The target is a DUF4886 domain-containing protein from Verrucomicrobiales.

Target sequence: MKKYLLIIFHLCLLSNVAVAEEKTRILFVGNSYTGQVRGAVTKLFAASPEGKSTELEFVTPGGKTLAFHLANEATTKKIKEGNWDFVVLQDQSQTPAVFPKKFEEAAVKLDKLIDASGAKTVFYQTWGRRDGDKANPKLFPTYESMQKKLSKSYLSAAKRCKARLAPVGDTWSLVRKENPKLGRELYRKDGSHPSAKGAYLAACVFYATIFEKSPGKVGFAGGLSEDERRVVSEALKKTL

Starting nanobody, numbered sequentially rather than by an antibody scheme: EVQLVESGGGLVQAGGSLRLSCVASGIDFSLNSAAWYRQPPGNERDWVATIIEDSTMYADSVKGRFTVSRDNAKNTLYLQMNSLEPEDTATYYCWDDFNSIWGQGTLVTVSS

Structure prediction before any mutation:
């Protein structure tokens, strides 16, 4: 039974015995979309009351799908044996939109492994390409068309698995709508991978999803102005 | 330096076959999604096929005739084109999603 009870501290009295702080253990399984937000997640969590008592690990081979992870013995062993409280799942950026059945089949099977290990699954709902998906332009000629499908696919998997959804993509979508300049700055030059600002947004969403609290004011700003952080915070409130 | 170089184009009779190659350097091509486009004379670039990891997708006009594949050991994307028609005449480009770059193109001419 792994619930919020794992967050409770136990204090031992004197006699020079140090009581190890019980930490929330979180595994991130994905690719570069996860690896490139790792720094922001680590810094935001370290700067916050709930997040400072976490242990974070990342398995993020470039370009890989959840179907790859499901077939990868190193990944599945780490899920089974790592004694995680949460396992965060992110599929390759286009796969939940272009091949939603492949995505959901792998997601459901990984969720079963995570559940059997006593951990909780969190689905990392990703964002669409800045100007549509040029690898799949007839399906996804625009950001909006791609985001709609990504959001639907991840929500379907989360509902089917009775798992948490980290709505990074929906929060990203609201920021693009409410502040188009910041919305474009969430991306690196390639119109795909997250900038420092995009990584900050993702970190805020993970924090709120996992701890069920807004991160509030913390000592990590991710290169955003105070006004830009407020735009992110307002968007996050609407998606959770 | 990231480069994509297409080859294998040429003149072929209708009903014939060609295999196009796109060799990547400066990146690990297997880590990216990749696509083939074509530009018929006097027209815009048109999407042909996409590969994402090991899954493929095709434009309706080429489905069943064209096959996209990768050879990770050679860092190469392929387009096998069978049952070619005069309407397949175009300059064929590979496209790398990760860097948002194009190759220089290879011309395919299908004669009737």

All structures and effects below are predictions from a structural model, plausible but not verified by experiment.

## Round 1: Asp97Tyr

With Asp97Tyr in the binder's CDR3, predicted affinity falls sharply. The aspartate hydrogen-bonds to target Gln94 and forms a salt bridge with target Arg129, although it also lies near the like-charged target Asp133. The tyrosine variant cannot be placed reliably on the target, perhaps because the ring is too bulky for this polar site. The starting design remains the current lead.

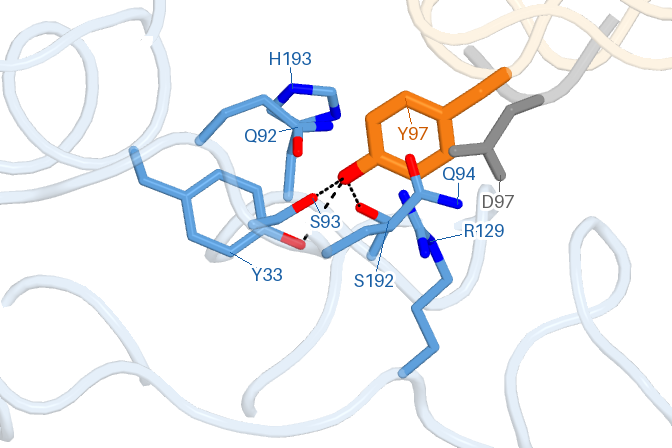
Asp97Tyr near target Gln94, Arg129 and His193, with the old side chain in gray, the new one in orange and target residues in blue. Only one of the repeated predictions is pictured each time, with dashes for its possible hydrogen bonds; the description keeps to bonds found in a majority of the models.

## Round 2: Ile52Tyr

Ile52Tyr, in CDR2, decreases predicted affinity. Isoleucine rests against target Gln92, Gln94, Val98 and Phe99. Tyrosine hydrogen-bonds to target Gln92 and Thr95 but gives up Gln94 and Val98. Elsewhere, binder Asp60 gains a salt bridge to target Lys138, while binder Tyr37 and Glu53 each lose a contact. The new polar bonds apparently cannot make up for the altered fit.

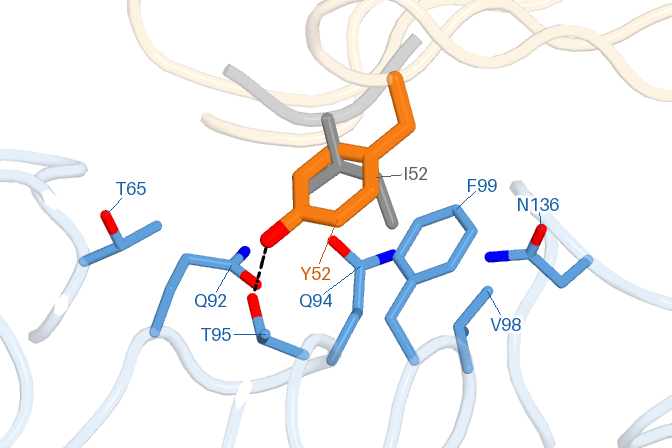
Ile52Tyr among target Gln92, Thr95, Val98 and Phe99.

## Round 3: Ser33Glu

Predicted affinity falls steeply with Ser33Glu in CDR1. The serine hydrogen-bonds to target Gln94, whereas the variant has no dependable modelled arrangement. A longer, acidic side chain may be crowded here, or repelled by target Asp133.

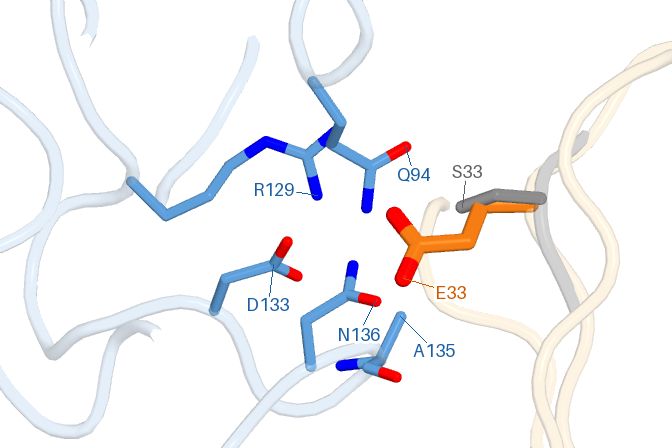
Ser33Glu laid onto the earlier pose, near target Gln94, Arg129 and Asp133.

## Round 4: Ser33Lys and Ser55Arg

Pairing Ser33Lys in CDR1 with Ser55Arg in CDR2 greatly decreases predicted affinity. Binder Ser33 bonds to target Gln94, and binder Ser55 touches target Phe99 and hydrogen-bonds to target Lys102. With both replaced, the model finds no convincing complex. Neither mutation can be blamed alone, though poor results with either charge at position 33 suggest a size limit.

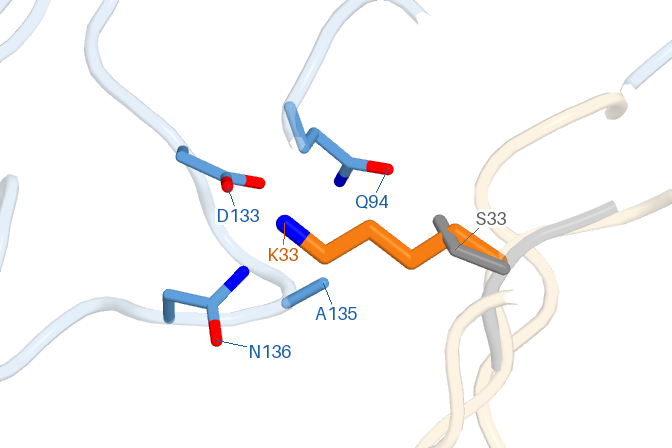
Ser33Lys laid onto the earlier pose, near target Gln94, Asp133 and Asn136.

## Round 5: Asp97Gln

Back in CDR3, Asp97Gln brings a large decrease in predicted affinity. Glutamine hydrogen-bonds to target Gln94, Arg129 and Asp133 and removes the like-charge pairing, which looks attractive on paper. However, it sacrifices the salt bridge to Arg129 and is one carbon longer, and that extra length may fit poorly.

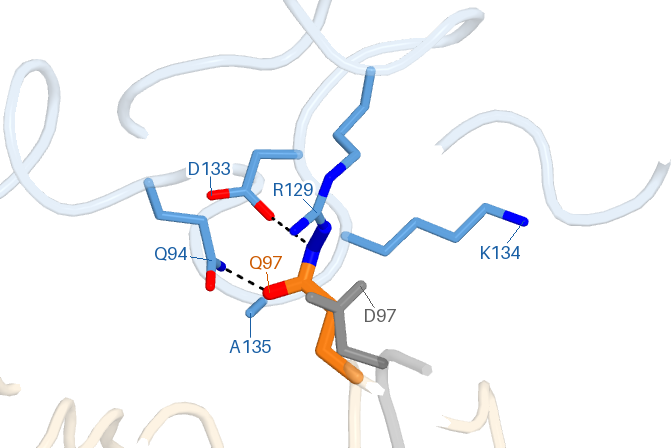
Asp97Gln beside target Gln94, Arg129 and Asp133.

## Round 6: Ile52Leu and Met57Lys

When CDR2 takes both Ile52Leu and Met57Lys, predicted affinity falls. Leucine keeps target Gln92 and Phe99 but loses Gln94 and Val98. Lysine trades methionine's contact with target Leu139 for Val98 and Phe99. Either loss could matter, and the first shows how differently two isomers can pack.

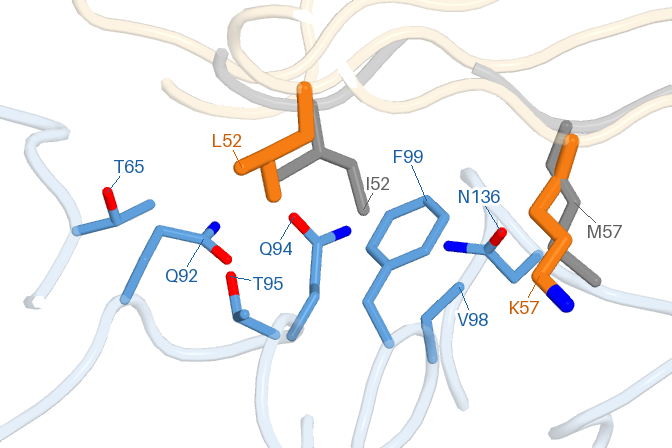
Ile52Leu and Met57Lys near target Gln92, Val98 and Phe99.

## Round 7: Ile52Leu and Glu53Gly

Combining Ile52Leu with its neighbour Glu53Gly also decreases predicted affinity. Leucine now reaches only target Val98 and Phe99. Glycine loses the glutamate's hydrogen bonds to target Thr65 and its salt bridge to target Lys102. Contacts shift elsewhere too, but the thinner CDR2 interface is a likely cause.

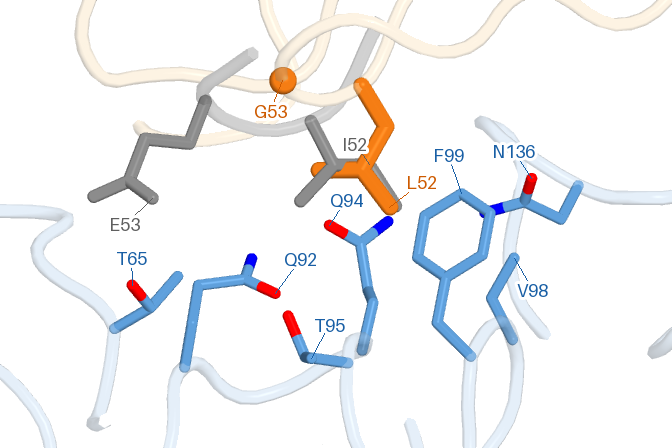
Ile52Leu and Glu53Gly near target Thr65, Val98 and Phe99.

## Round 8: Ala35Leu

Ala35Leu, in CDR1, makes predicted affinity fall a long way. Alanine only grazes target Ala135, which might suggest room to grow, yet the leucine variant yields no trustworthy pose. There is probably less space here than the light contact implies.

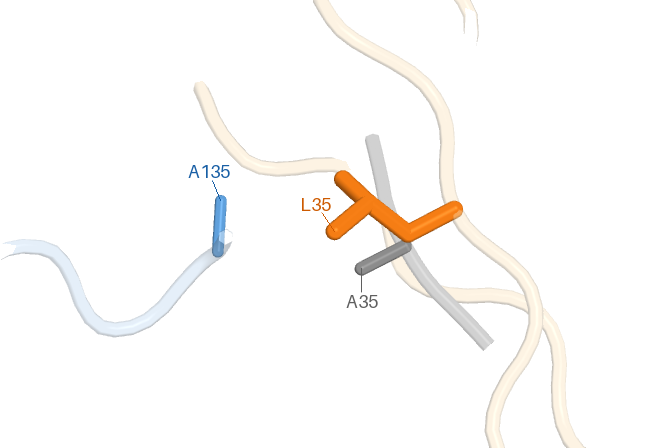
Ala35Leu beside target Ala135.

## Round 9: Ser55Phe and Phe98Asp

Predicted affinity decreases with Ser55Phe in CDR2 plus Phe98Asp in CDR3. The new phenylalanine lies against target Val98 and Phe99 but cannot hydrogen-bond to Lys102. The aspartate exchanges ring packing on target His193 for a backbone hydrogen bond to it, and also bonds to the backbone of target Gly63. Binder Trp95 meanwhile loses target Lys134 and Ala135, so the cost may be spread over several sites.

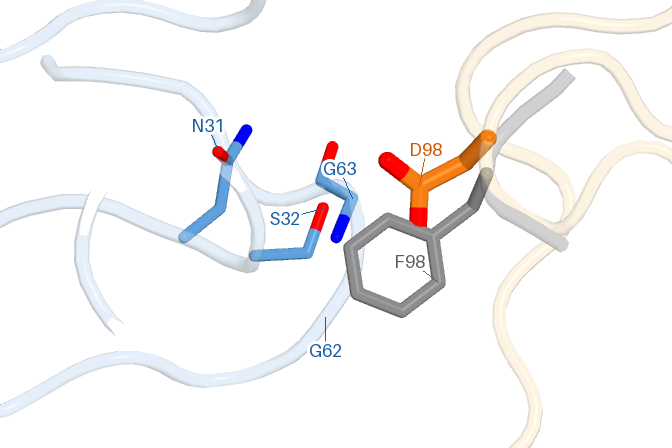
Phe98Asp near target Ser32, Gly62 and Gly63, with the old binder laid onto the new pose.

## Round 10: Ser55Thr

Ser55Thr adds a methyl group in CDR2, and predicted affinity falls sharply. Threonine keeps both the contact with target Phe99 and the hydrogen bond to target Lys102, and also packs against that lysine. The contacts do not explain the loss.

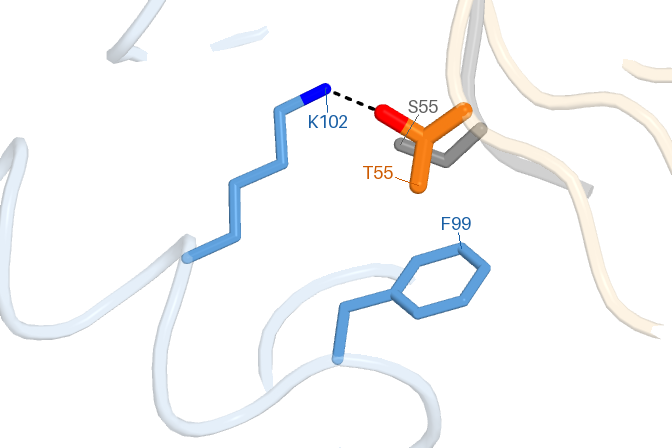
Ser55Thr beside target Phe99 and Lys102.

## Round 11: Ser55Ile

At the same position, Ser55Ile strongly decreases predicted affinity. Isoleucine still touches target Phe99 but drops the bond to Lys102. The wider interface shifts as well, with binder Tyr37, Trp47 and Ile52 each losing a contact. Threonine and isoleucine both branch next to the backbone, a shape this position may tolerate badly.

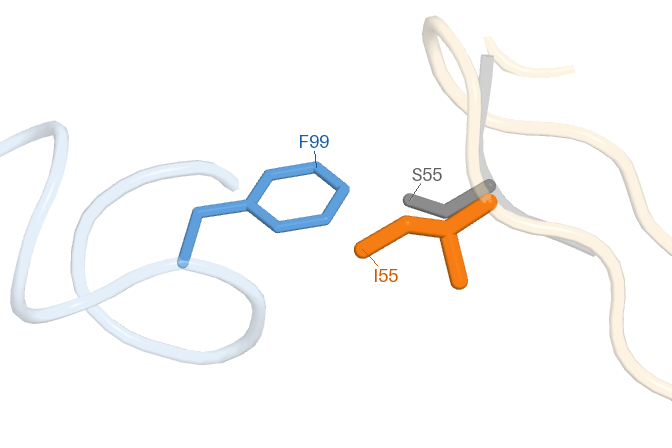
Ser55Ile beside target Phe99, with the old binder laid onto the new pose.

## Round 12: Ser55Asp

With Ser55Asp, predicted affinity falls, though less than in the previous two rounds. Aspartate keeps target Phe99 and turns the hydrogen bond with target Lys102 into a salt bridge. Stripping water from the charge, or placing it beside binder Glu53 and Asp54, may cost more than the bridge returns.

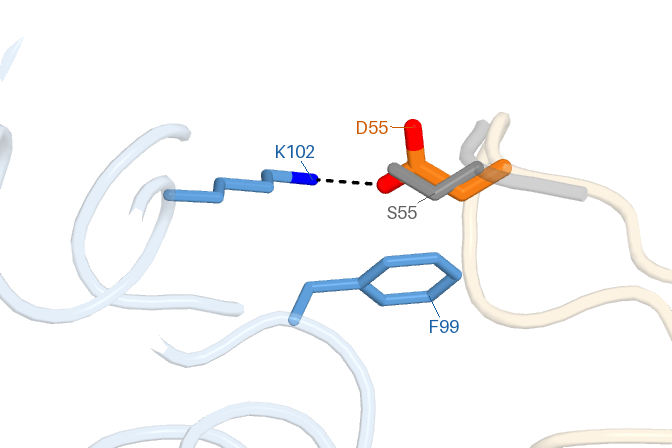
Ser55Asp beside target Phe99 and Lys102.

## Round 13: Met57Arg

Met57Arg, in CDR2, increases predicted affinity over the starting design. Methionine touches only target Leu139. Arginine retains that contact, extends across target Val98 and Phe99, and hydrogen-bonds to target Asn136. Its long stem and polar tip seem to suit this mixed surface, where the lysine of round 6 reaches neither Leu139 nor Asn136. This variant becomes the current lead.

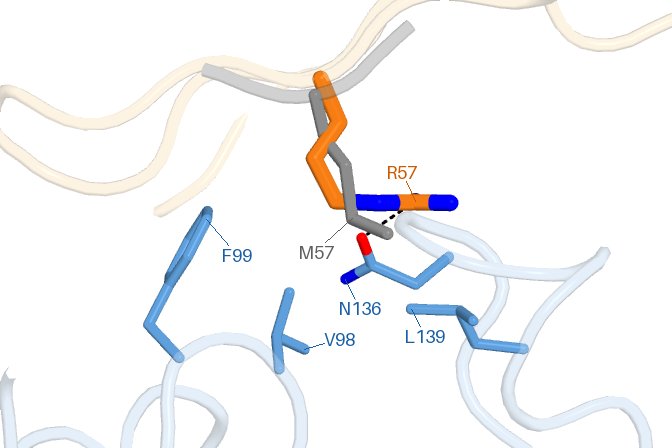
Met57Arg among target Val98, Phe99, Asn136 and Leu139.

## Round 14: Asn32Ile

Adding Asn32Ile to CDR1 of the current lead makes predicted affinity rise. Asparagine has no lasting contact with the target, while isoleucine settles against target Gly63. Glycine leaves its backbone exposed, and a nonpolar side chain can plausibly cover it. The current lead now carries Met57Arg and Asn32Ile.

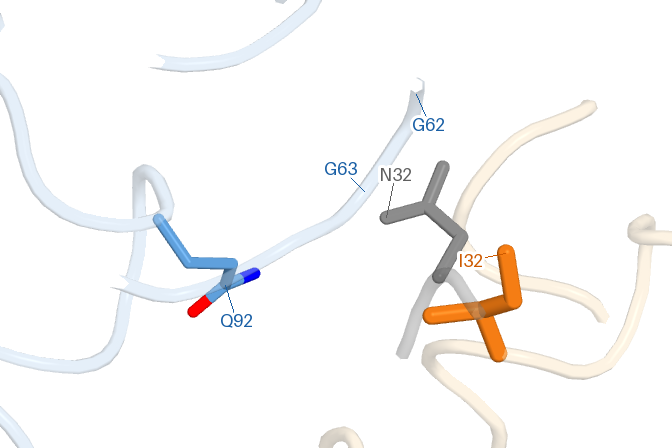
Asn32Ile near target Gly62, Gly63 and Gln92.

## Round 15: Asp97Asn and Ser100Arg

Together in CDR3, Asp97Asn and Ser100Arg greatly decrease predicted affinity. Asparagine hydrogen-bonds to target Gln94 and Arg129 but has no salt bridge. Where the serine only brushes target Asp190, arginine bonds to its backbone, but also brings a positive charge near target Arg129. Removing an acid and adding a base beside that residue probably hurts, though the two effects are not separated. The current lead is unchanged.

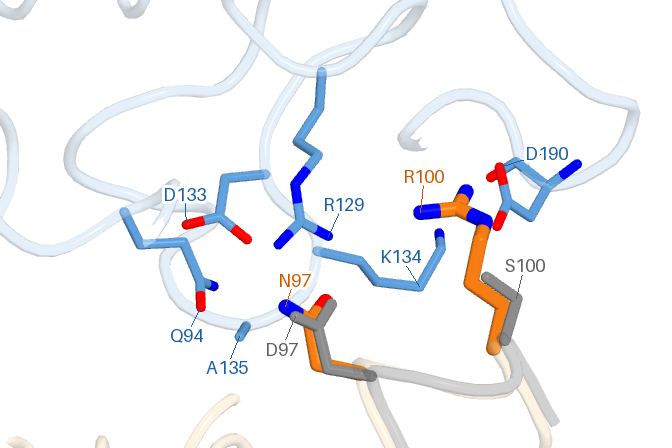
Asp97Asn and Ser100Arg near target Gln94, Arg129 and Asp190.

## Round 16: Phe29Ser and Asp97Ser

Predicted affinity rises with Phe29Ser in CDR1 and Asp97Ser in CDR3, and both are kept. Binder Phe29 makes no stable target contact, whereas Ser29 hydrogen-bonds to the backbone of target Gly62. Binder Ser97 gives up the salt bridge but hydrogen-bonds to target Gln94 and Arg129, with no charge to oppose Asp133. Binder Ile32, Ala35 and Phe98 also gain packing on target Lys64, Ala135 and Ser32, respectively. Neither mutation is tested alone, so the credit belongs to the pair.

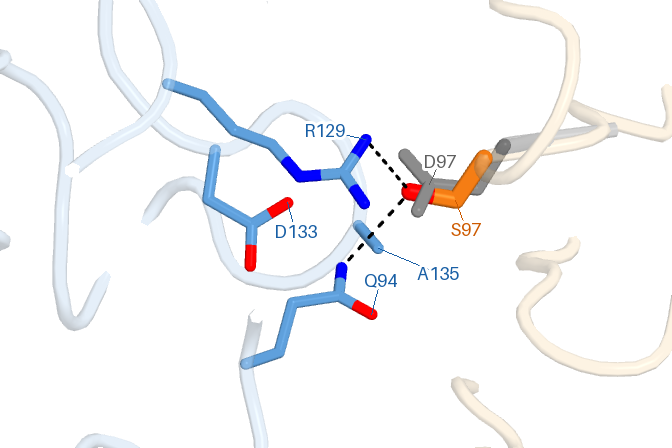
Asp97Ser near target Gln94, Arg129 and Asp133.

The best design overall combines Phe29Ser, Asn32Ile, Met57Arg and Asp97Ser. Its interface is modelled with confidence, and its predicted affinity is far above that of the starting nanobody.

Final sequence: EVQLVESGGGLVQAGGSLRLSCVASGIDSSLISAAWYRQPPGNERDWVATIIEDSTRYADSVKGRFTVSRDNAKNTLYLQMNSLEPEDTATYYCWDSFNSIWGQGTLVTVSS

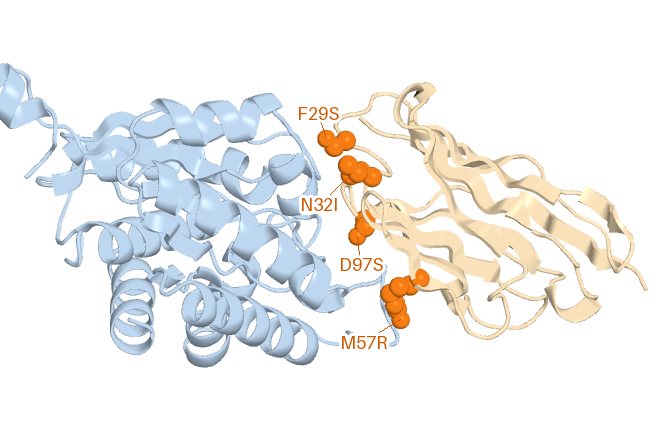
The final complex, with the target in pale blue, the binder in pale orange and the mutated side chains as orange spheres.

Against this target, the predictions favor a CDR2 that covers target Val98 and Phe99 with isoleucine at binder position 52, serine at 55 and arginine at 57, while binder Glu53 holds target Thr65. Binder Tyr37, Trp47, Thr50 and Trp95 engage the target loop from Lys134 to Pro137, though no round tests alternatives to them. Near target Gly62 to Lys64, the favored binder has a nonpolar Ile32 and a small polar Ser29, and it keeps its Phe98 ring against target His193.

Facing target Gln94 and Arg129, the predictions prefer short hydrogen-bonding side chains at binder positions 33 and 97, and a salt bridge there appears dispensable. They disfavor added bulk at binder positions 33, 35 and 97, every tested replacement of Ser55, and probably a positive charge beside target Arg129.